Designing a minibinder against a bacterial glyoxalase-family protein

A tyrosine in a short loop, right beside a phenylalanine, was the landmark of this binding site. It belonged to the target, a bacterial glyoxalase/fosfomycin resistance/dioxygenase domain-containing protein, and the starting design was a helical minibinder of 80 residues. All structures and outcomes described here came from computation, and none was measured by experiment.

Target sequence: MKTPPAPKGYNTINPFVFTKGAQKFIEFVKEVFGAVEREDAFTLDTDGLILHSELELGNSVLMCVDTKPDWPTTPAFIQVYVDDVEKTLATGESLGSTIVTRPTDFYGDTFSRMLDPFGNLWWIYQHNEVEVERSAERPDADQSAEWDASSDSLNYIHDTIMQVMPTLGK

Starting binder sequence: GMSSEEMRRRLQYIYQLIKRFGGNAEARPIARAMLRALLAIAVRQGNFSIVWMATHALAYLRYVEERAERDDDDDDDDDQ

Structure prediction before any mutation:
Amino acid sequence: MKTPPAPKGYNTINPFVFTKGAQKFIEFVKEVFGAVEREDAFTLDTDGLILHSELELGNSVLMCVDTKPDWPTTPAFIQVYVDDVEKTLATGESLGSTIVTRPTDFYGDTFSRMLDPFGNLWWIYQHNEVEVERSAERPDADQSAEWDASSDSLNYIHDTIMQVMPTLGK
Amino acid sequence: GMSSEEMRRRLQYIYQLIKRFGGNAEARPIARAMLRALLAIAVRQGNFSIVWMATHALAYLRYVEERAERDDDDDDDDDQ
Repeated sequence: MKTPPAPKGYNTINPFVFTKGAQKFIEFVKEVFGAVEREDAFTLDTDGLILHSELELGNSVLMCVDTKPDWPTTPAFIQVYVDDVEKTLATGESLGSTIVTRPTDFYGDTFSRMLDPFGNLWWIYQHNEVEVERSAERPDADQSAEWDASSDSLNYIHDTIMQVMPTLGK
Repeated sequence: GMSSEEMRRRLQYIYQLIKRFGGNAEARPIARAMLRALLAIAVRQGNFSIVWMATHALAYLRYVEERAERDDDDDDDDDQ
């Protein structure tokens, strides 16, 4: 019998976040994203800093550790799928997050971006059911010839990432 | 060269094409080819935003394709 690719309870990739105030970050992720702490994977240093912690988030595991005072700021970029983007953003805002991209239609999903108070940028999707037309007609020739579909939503998604990126890591 | 804003307008058009016609098995390869052409342009330009958007659009197209195949199977089981 072959050894599994990873130990039970871990995936091939398991994100690792070093942050100042890891205890508050853990509380944030639990409240905002419904994460569950792994009690048997929590280790506290004698100075009160977290040496290791693991958060279950859906089918994934997120590791979080307190950074050291002389280590660089390392913003995390985390893409996450949630059941309800509006509720997630409201909770995140109540805990000090800034909404970077308001919920916007993006190829059938509802997409948003949130900057948390720890300096991480969350790319938040709500994956929606789609209706598929079984016998679709061709596009209207006039609309196709114009190439003039409104791109306001995509412009907004673009503009908001271009505005926030220079602000990170400061 | 094609501007970033023009590429976003084409991406929006392709989204509408997939949304309205993605159930058509002949339309999906056309939409895929259009997205790959935009992706190639964006890669040559180093345009992060368009590369990211076009990549997600390809994933959306795969999802639409999978749903179309699943719905066909369900209807066939009913024997109309």

The tyrosine was the target's Y107. Around it lay strand residues such as F106, W123 and Y125, a helix carrying L154, H158 and I161, and a long loop running from N128 past W147. The binder met this surface mainly with its first and third helices. Each variant was compared with the parent, meaning the best design up to that point, and every substitution was made in the binder.

Variant 1. N24D+Y63R came out ahead in the prediction. In the third helix, Y63 had rested against the target's H127 and V130. Arginine kept those contacts and added a salt bridge to D109 and hydrogen bonds to H127 and the backbone of N128. Loop position 24 only grazed the target with either residue. A long, positive hydrogen-bond donor plausibly suited this polar patch, although the substitutions were not tested separately. Both were carried forward.

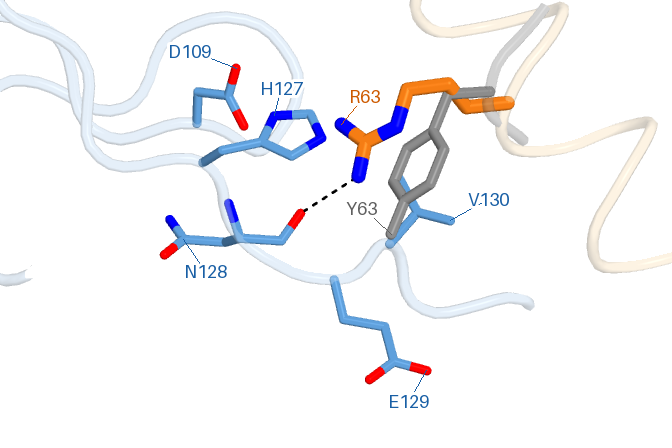
Y63R near the target's D109, H127, N128 and V130, with the old side chain in gray, the new one in orange and target residues in blue. Here and below, any dashes link polar atoms that lie close in one sampled model; the discussion ignores those that don't recur across predictions.

Variant 2. Y13W+R67K left the prediction about level, and the parent stayed. In the first helix, the larger ring at 13 kept contact with the target's W147 and also reached S144. In the third, lysine still lay against V130 and V132 but lacked the salt bridge that R67 had made to E129. Either both changes mattered little or they cancelled.

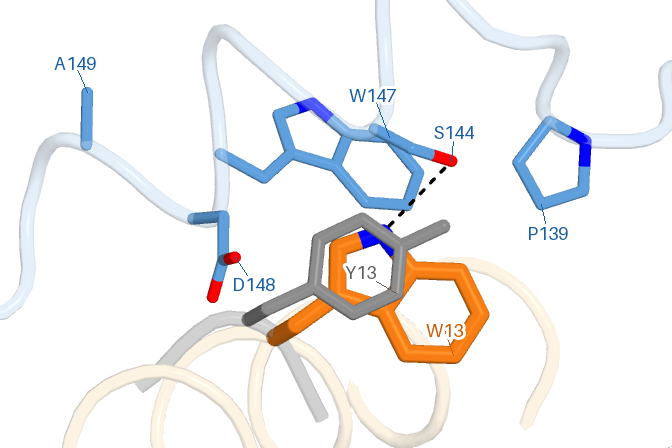
Y13W with the target's S144, W147 and A149.

Variant 3. R9H+A57R was far less likely to bind, by the model, and was discarded. R9 in the first helix had touched the target's S151, and A57 in the third had sat against Y107. The variant could not be placed reliably, so its contacts were unknown. A long, charged arginine may not have fitted where a methyl group had met the tyrosine, though a role for H9 could not be excluded.

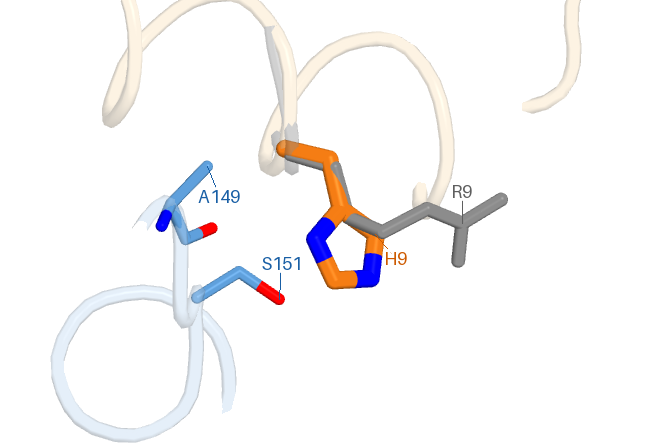
R9H with the target's A149 and S151.

Variant 4. With R20K+F21Y, both in the first helix, the predicted chance of binding hardly moved. R20 had leaned on the target's W147, whereas lysine only brushed E133, R134 and S135. Tyrosine at 21 kept the phenylalanine's contacts with S135 and P139 but lost E137 and W147. The model tolerated this looser hold on the long loop, and the parent was retained.

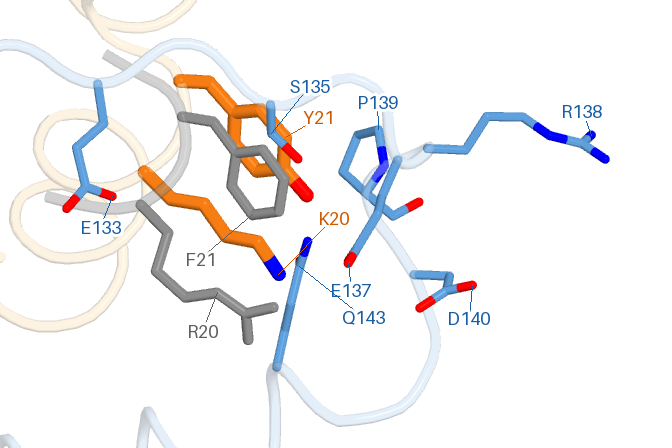
R20K and F21Y among the target's E133, S135, E137, R138 and P139.

Variant 5. Y13S came out neither ahead nor behind in the prediction and was not adopted. The tyrosine ring had lain against the target's W147, and serine instead made a hydrogen bond to that residue's backbone. Together with variant 2, this suggested that position 13 accepted very different sizes of side chain.

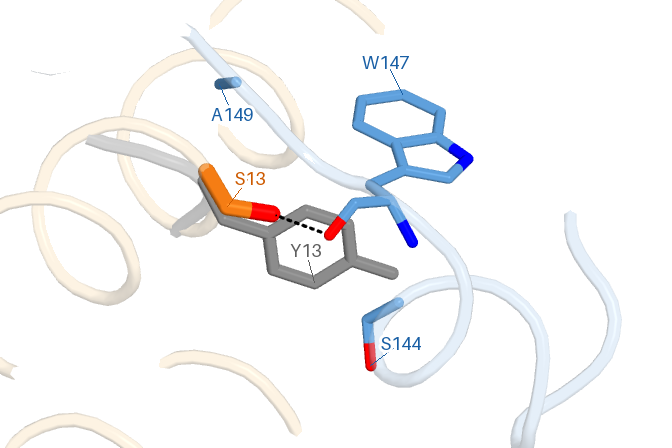
Y13S with the target's S144, W147 and A149.

Variant 6. E5Y+E26R fell behind the parent in the prediction and was dropped. Near the start of the first helix, E5 had only skimmed the target's S151 and N155. Tyrosine settled against N155, while the binder's R8 lost its packing there. In the binder's loop, E26 had been just within reach of R138, and arginine found no lasting partner. Disturbance of R8 or repulsion from R138 might have been responsible, and new contacts from the binder's Q12 and Q16 did not compensate.

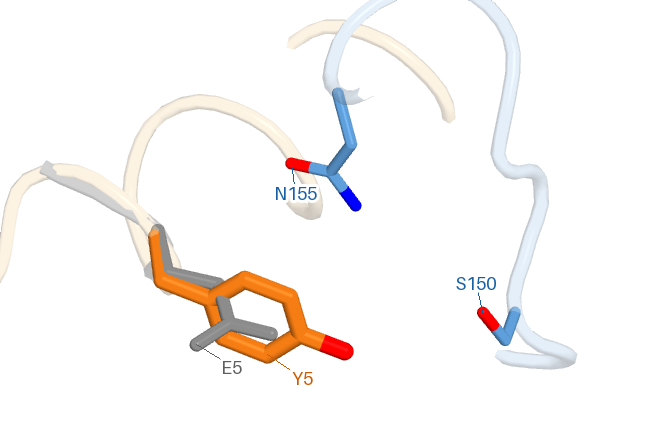
E5Y with the target's S150 and N155.

Variant 7. By the model, F21Y+R67I+D71N was more likely to bind, and it became the parent. Y21 kept the target's P139 and W147, trading S135 and E137 for R138. In the third helix, I67 gave up the salt bridge to E129 but stayed against V130 and V132, and the binder's V64 now met V132 too. N71 grazed V132, where aspartate had made no lasting contact. A branched hydrocarbon facing valines offered a plausible explanation, especially as F21Y had brought no gain in variant 4, but no substitution was isolated.

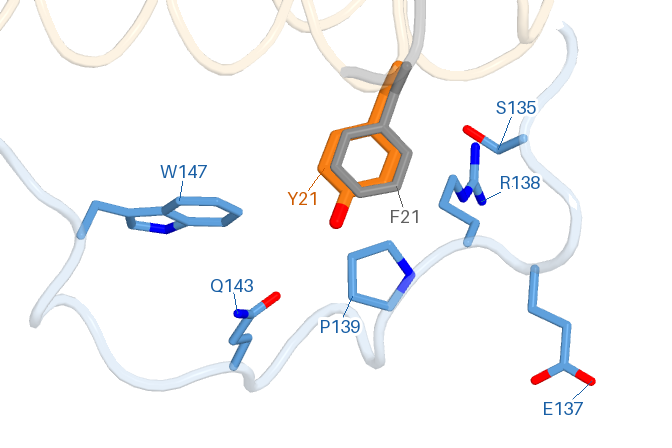
F21Y with the target's S135, E137, R138, P139 and W147.

Variant 8. I18V made no appreciable difference to the prediction, so isoleucine remained. Neither side chain at this first-helix position held a contact with the target. Elsewhere, the binder's Q12 met S151 and its Y60 met G108, without any evident benefit.

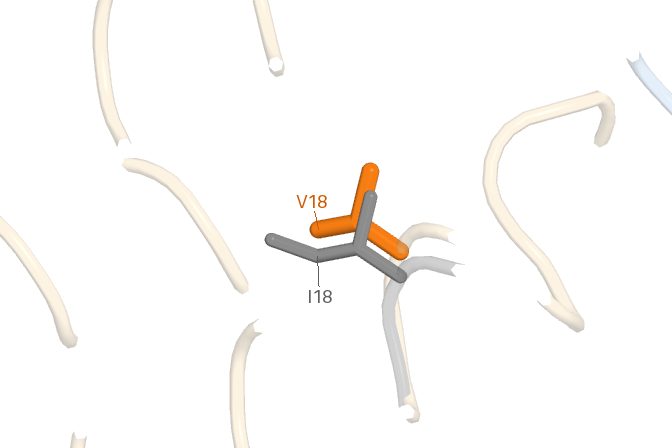
I18V, with no target residue near enough to be drawn.

Variant 9. R9Y+R20Y+E26K was about as likely to bind as the parent, by the model, and was set aside. Tyrosine at 9 loosened the contact with the target's S151, tyrosine at 20 took over the arginine's place against W147, and K26 lost the glutamate's contact with R138. Hydrogen bonds elsewhere were both gained and lost. Positive charge at 26 was tolerated here, which weakened repulsion as an explanation for variant 6.

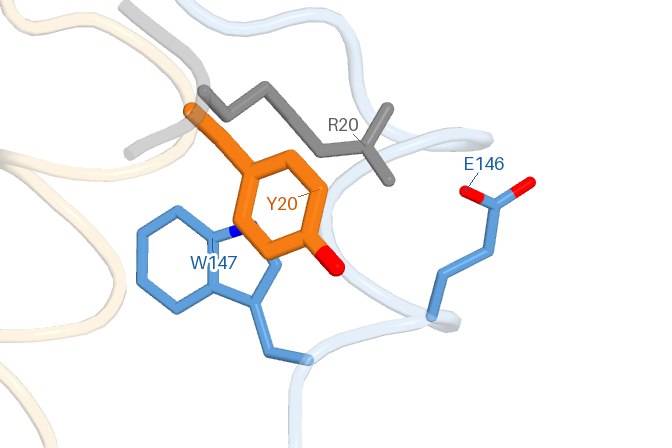
R20Y with the target's E146 and W147.

Variant 10. F48W came out ahead in the prediction and was carried forward. Phenylalanine at this third-helix position had scarcely reached the target's W123. Tryptophan lay against W123 and extended to I161 and M162 on the target's helix. Because it was the only substitution, the gain belonged to it, probably because the larger ring covered hydrophobic surface that the smaller one had left unused.

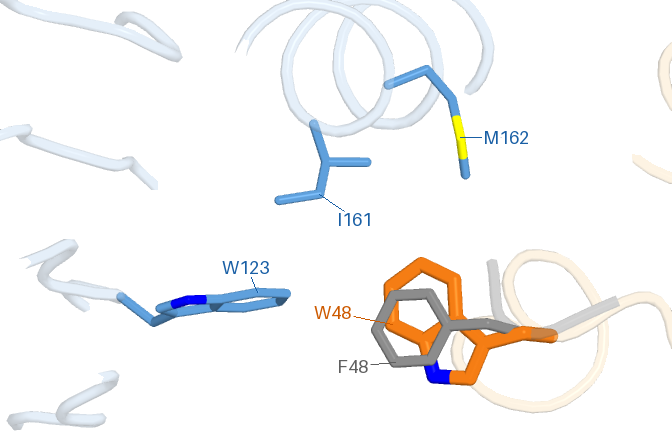
F48W with the target's W123, I161 and M162.

Variant 11. The third-helix pair H56R+R62D made binding more likely, by the model, and gave the new parent. H56 had touched the target's F106, Y107 and Y125 and had hydrogen-bonded to Y125. Arginine kept only F106 and Y107, and position 62 had no stable target contact before or after. Arginine can lie favorably against aromatic rings, but these contacts did not explain the gain.

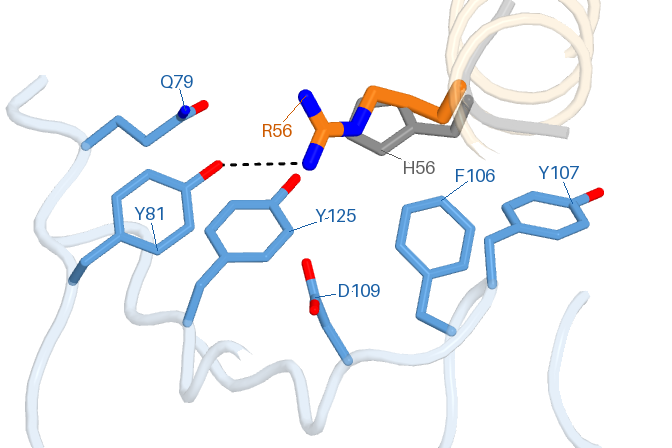
H56R with the target's F106, Y107, D109 and Y125.

Variant 12. R8Y+R56K came out behind in the prediction and was not kept. From the first helix, R8 had lain along the target's L154, N155 and H158, with a hydrogen bond to N155. Tyrosine lost L154 and moved the hydrogen bond to H158. K56 touched the same F106 and Y107 as arginine had. The larger contact change pointed to position 8, echoing variant 6, although lysine might also have suited the aromatic rings less well.

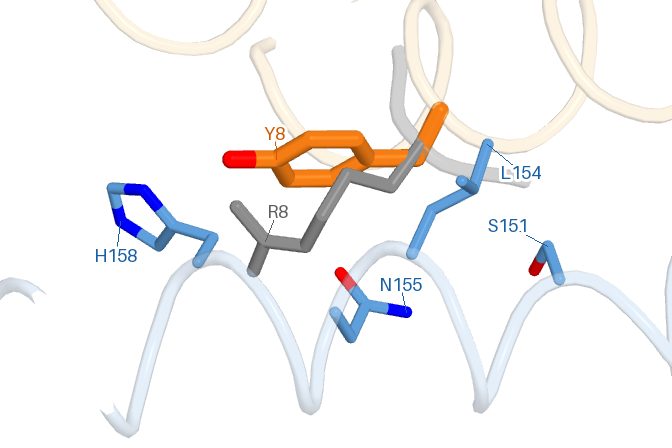
R8Y with the target's S151, L154, N155 and H158.

Variant 13. For G23H+D73A the prediction was essentially unchanged, as was the choice of parent. G23, in the binder's loop, had just brushed the target's V132 and E133, and histidine reached S135. Position 73, late in the third helix, had no regular partner in either form. The binder's N71 gained a hydrogen bond to the backbone of V132, but these additions along the long loop seemed to count for little.

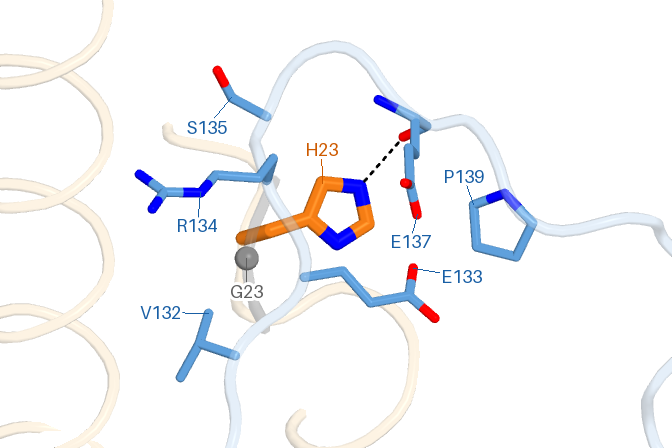
G23H with the target's V132, E133 and S135.

Variant 14. G23H+D74E finished level with the parent in the prediction and was passed over. Histidine now touched the target's E133 and S135. In the third helix, the longer E74 formed a salt bridge to R134 that aspartate had not made, and R63 regained its bridge to D109. Meanwhile Y21 lost R138 and P139, and E26 lost R138, so gains and losses may have balanced.

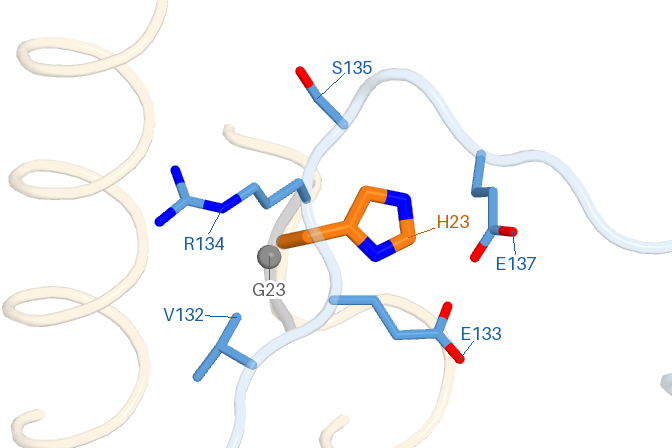
G23H with the target's E133, R134 and S135.

Variant 15. I30E+Y60H was neither more nor less likely to bind, by the model, and the parent stood. Glutamate gave position 30, in the second helix, a new salt bridge to the target's R138, while E26 lost its contact there. In the third helix, H60 kept the tyrosine's contacts with Y107 and V130, lost G108, and hydrogen-bonded to the backbone of Y107. A smaller aromatic ring appeared to be acceptable here.

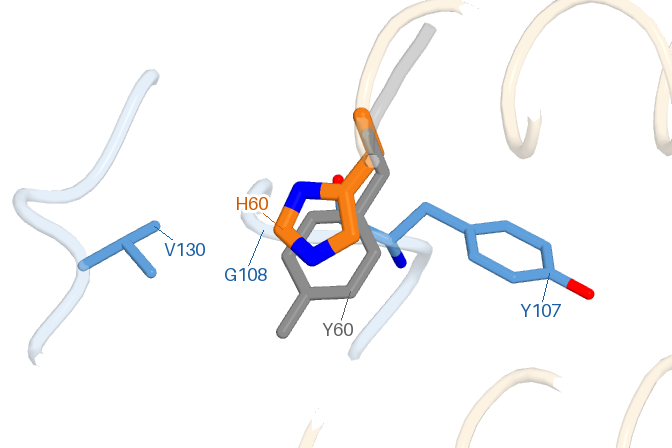
Y60H with the target's Y107, G108 and V130.

Variant 16. A57K+Y60D+V64A came out far behind in the prediction and was rejected. Along the third helix, A57 had touched the target's Y107, Y60 had covered Y107, G108 and V130, and V64 had met V132. No trustworthy complex emerged to show new contacts. As in variant 3, a long, positive side chain at 57 accompanied a large loss, which suggested crowding against Y107. Removing the ring at 60 and shrinking 64 could also have contributed.

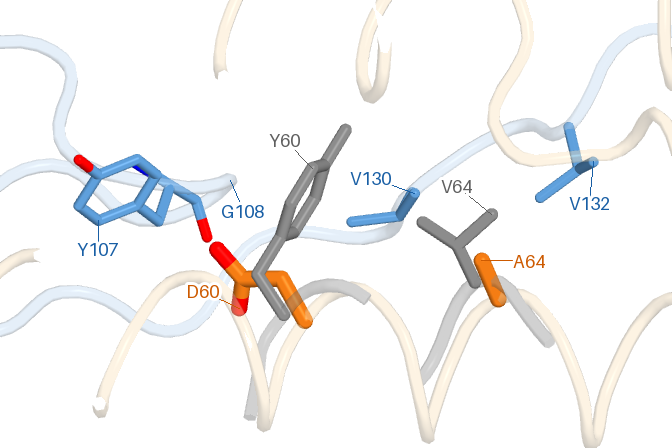
Y60D and V64A laid onto the parent's pose, with the target's Y107, G108, V130 and V132.

Variant 17. R20K+D74E left binding about equally likely, by the model, and neither substitution was taken up. Lysine again gave up the arginine's contact with the target's W147, only skimming E133 and A136, and E74 again bridged to R134. The binder's W48 also lost contact with W123. For a second time, the added salt bridge came with no net gain.

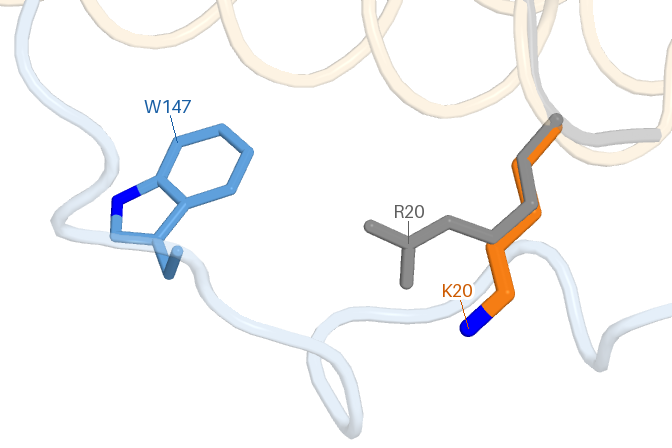
R20K with the target's W147.

Variant 18. I14T+L17R+R56H came out roughly even in the prediction, leaving the parent in place. In the first helix, position 14 remained without a firm contact, and R17 only grazed the target's P139 and D140, where leucine had rested on P139 and W147. H56 kept F106, lost Y107 and restored the hydrogen bond to Y125. This tolerance of histidine cautioned against crediting R56 alone for variant 11.

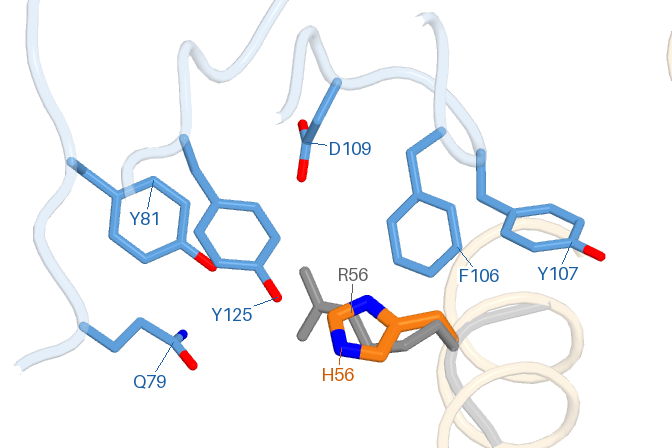
R56H with the target's F106, Y107 and Y125.

The best design overall was variant 11, which carried F21Y+N24D+F48W+H56R+R62D+Y63R+R67I+D71N. It came out far ahead of the starting design in the prediction, with a confidently modelled interface.

Final binder sequence: GMSSEEMRRRLQYIYQLIKRYGGDAEARPIARAMLRALLAIAVRQGNWSIVWMATRALAYLDRVEEIAERNDDDDDDDDQ

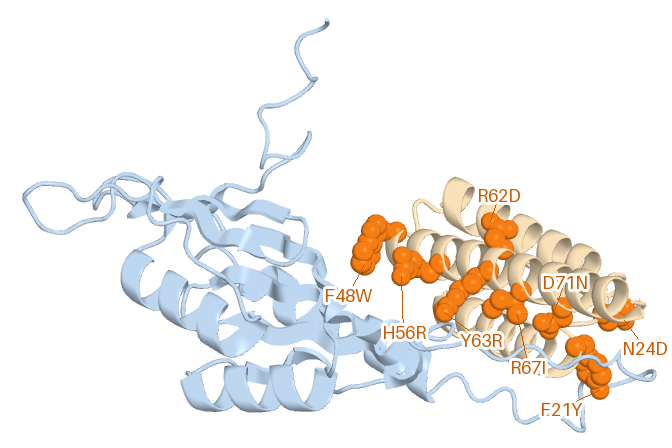
The final complex, with the target in pale blue, the binder in pale orange and side chains that differ from the start as orange spheres.

The predictions favored a binder whose third helix covered the target's aromatic and hydrophobic surface. At binder position 48 they preferred tryptophan, reaching W123, I161 and M162. W52 and M53 lay against F106 and I157, S49 hydrogen-bonded to H158, and Y15 in the first helix hydrogen-bonded to D105, though none of these was varied. Around the target's Y107, the favored designs had alanine at 57, an aromatic ring at 60, and arginine or histidine at 56. Farther along, they had arginine at 63 for the polar groups near H127 and N128, and branched hydrophobic residues at 64 and 67 for V130 and V132. Arginine at 8 held the target's helix at L154, N155 and H158.

The changes to avoid, inferred from variants with several substitutions, were long, charged side chains at 57 and bulky rings at 5 or 8, along with stripping down positions 60 and 64. Positions 13, 20 and 23 were permissive, and extra salt bridges to the target's R134 or R138 brought no net predicted advantage. The clearest support was for filling the hydrophobic patch beside W123, while leaving room for Y107 appeared to be the main restriction.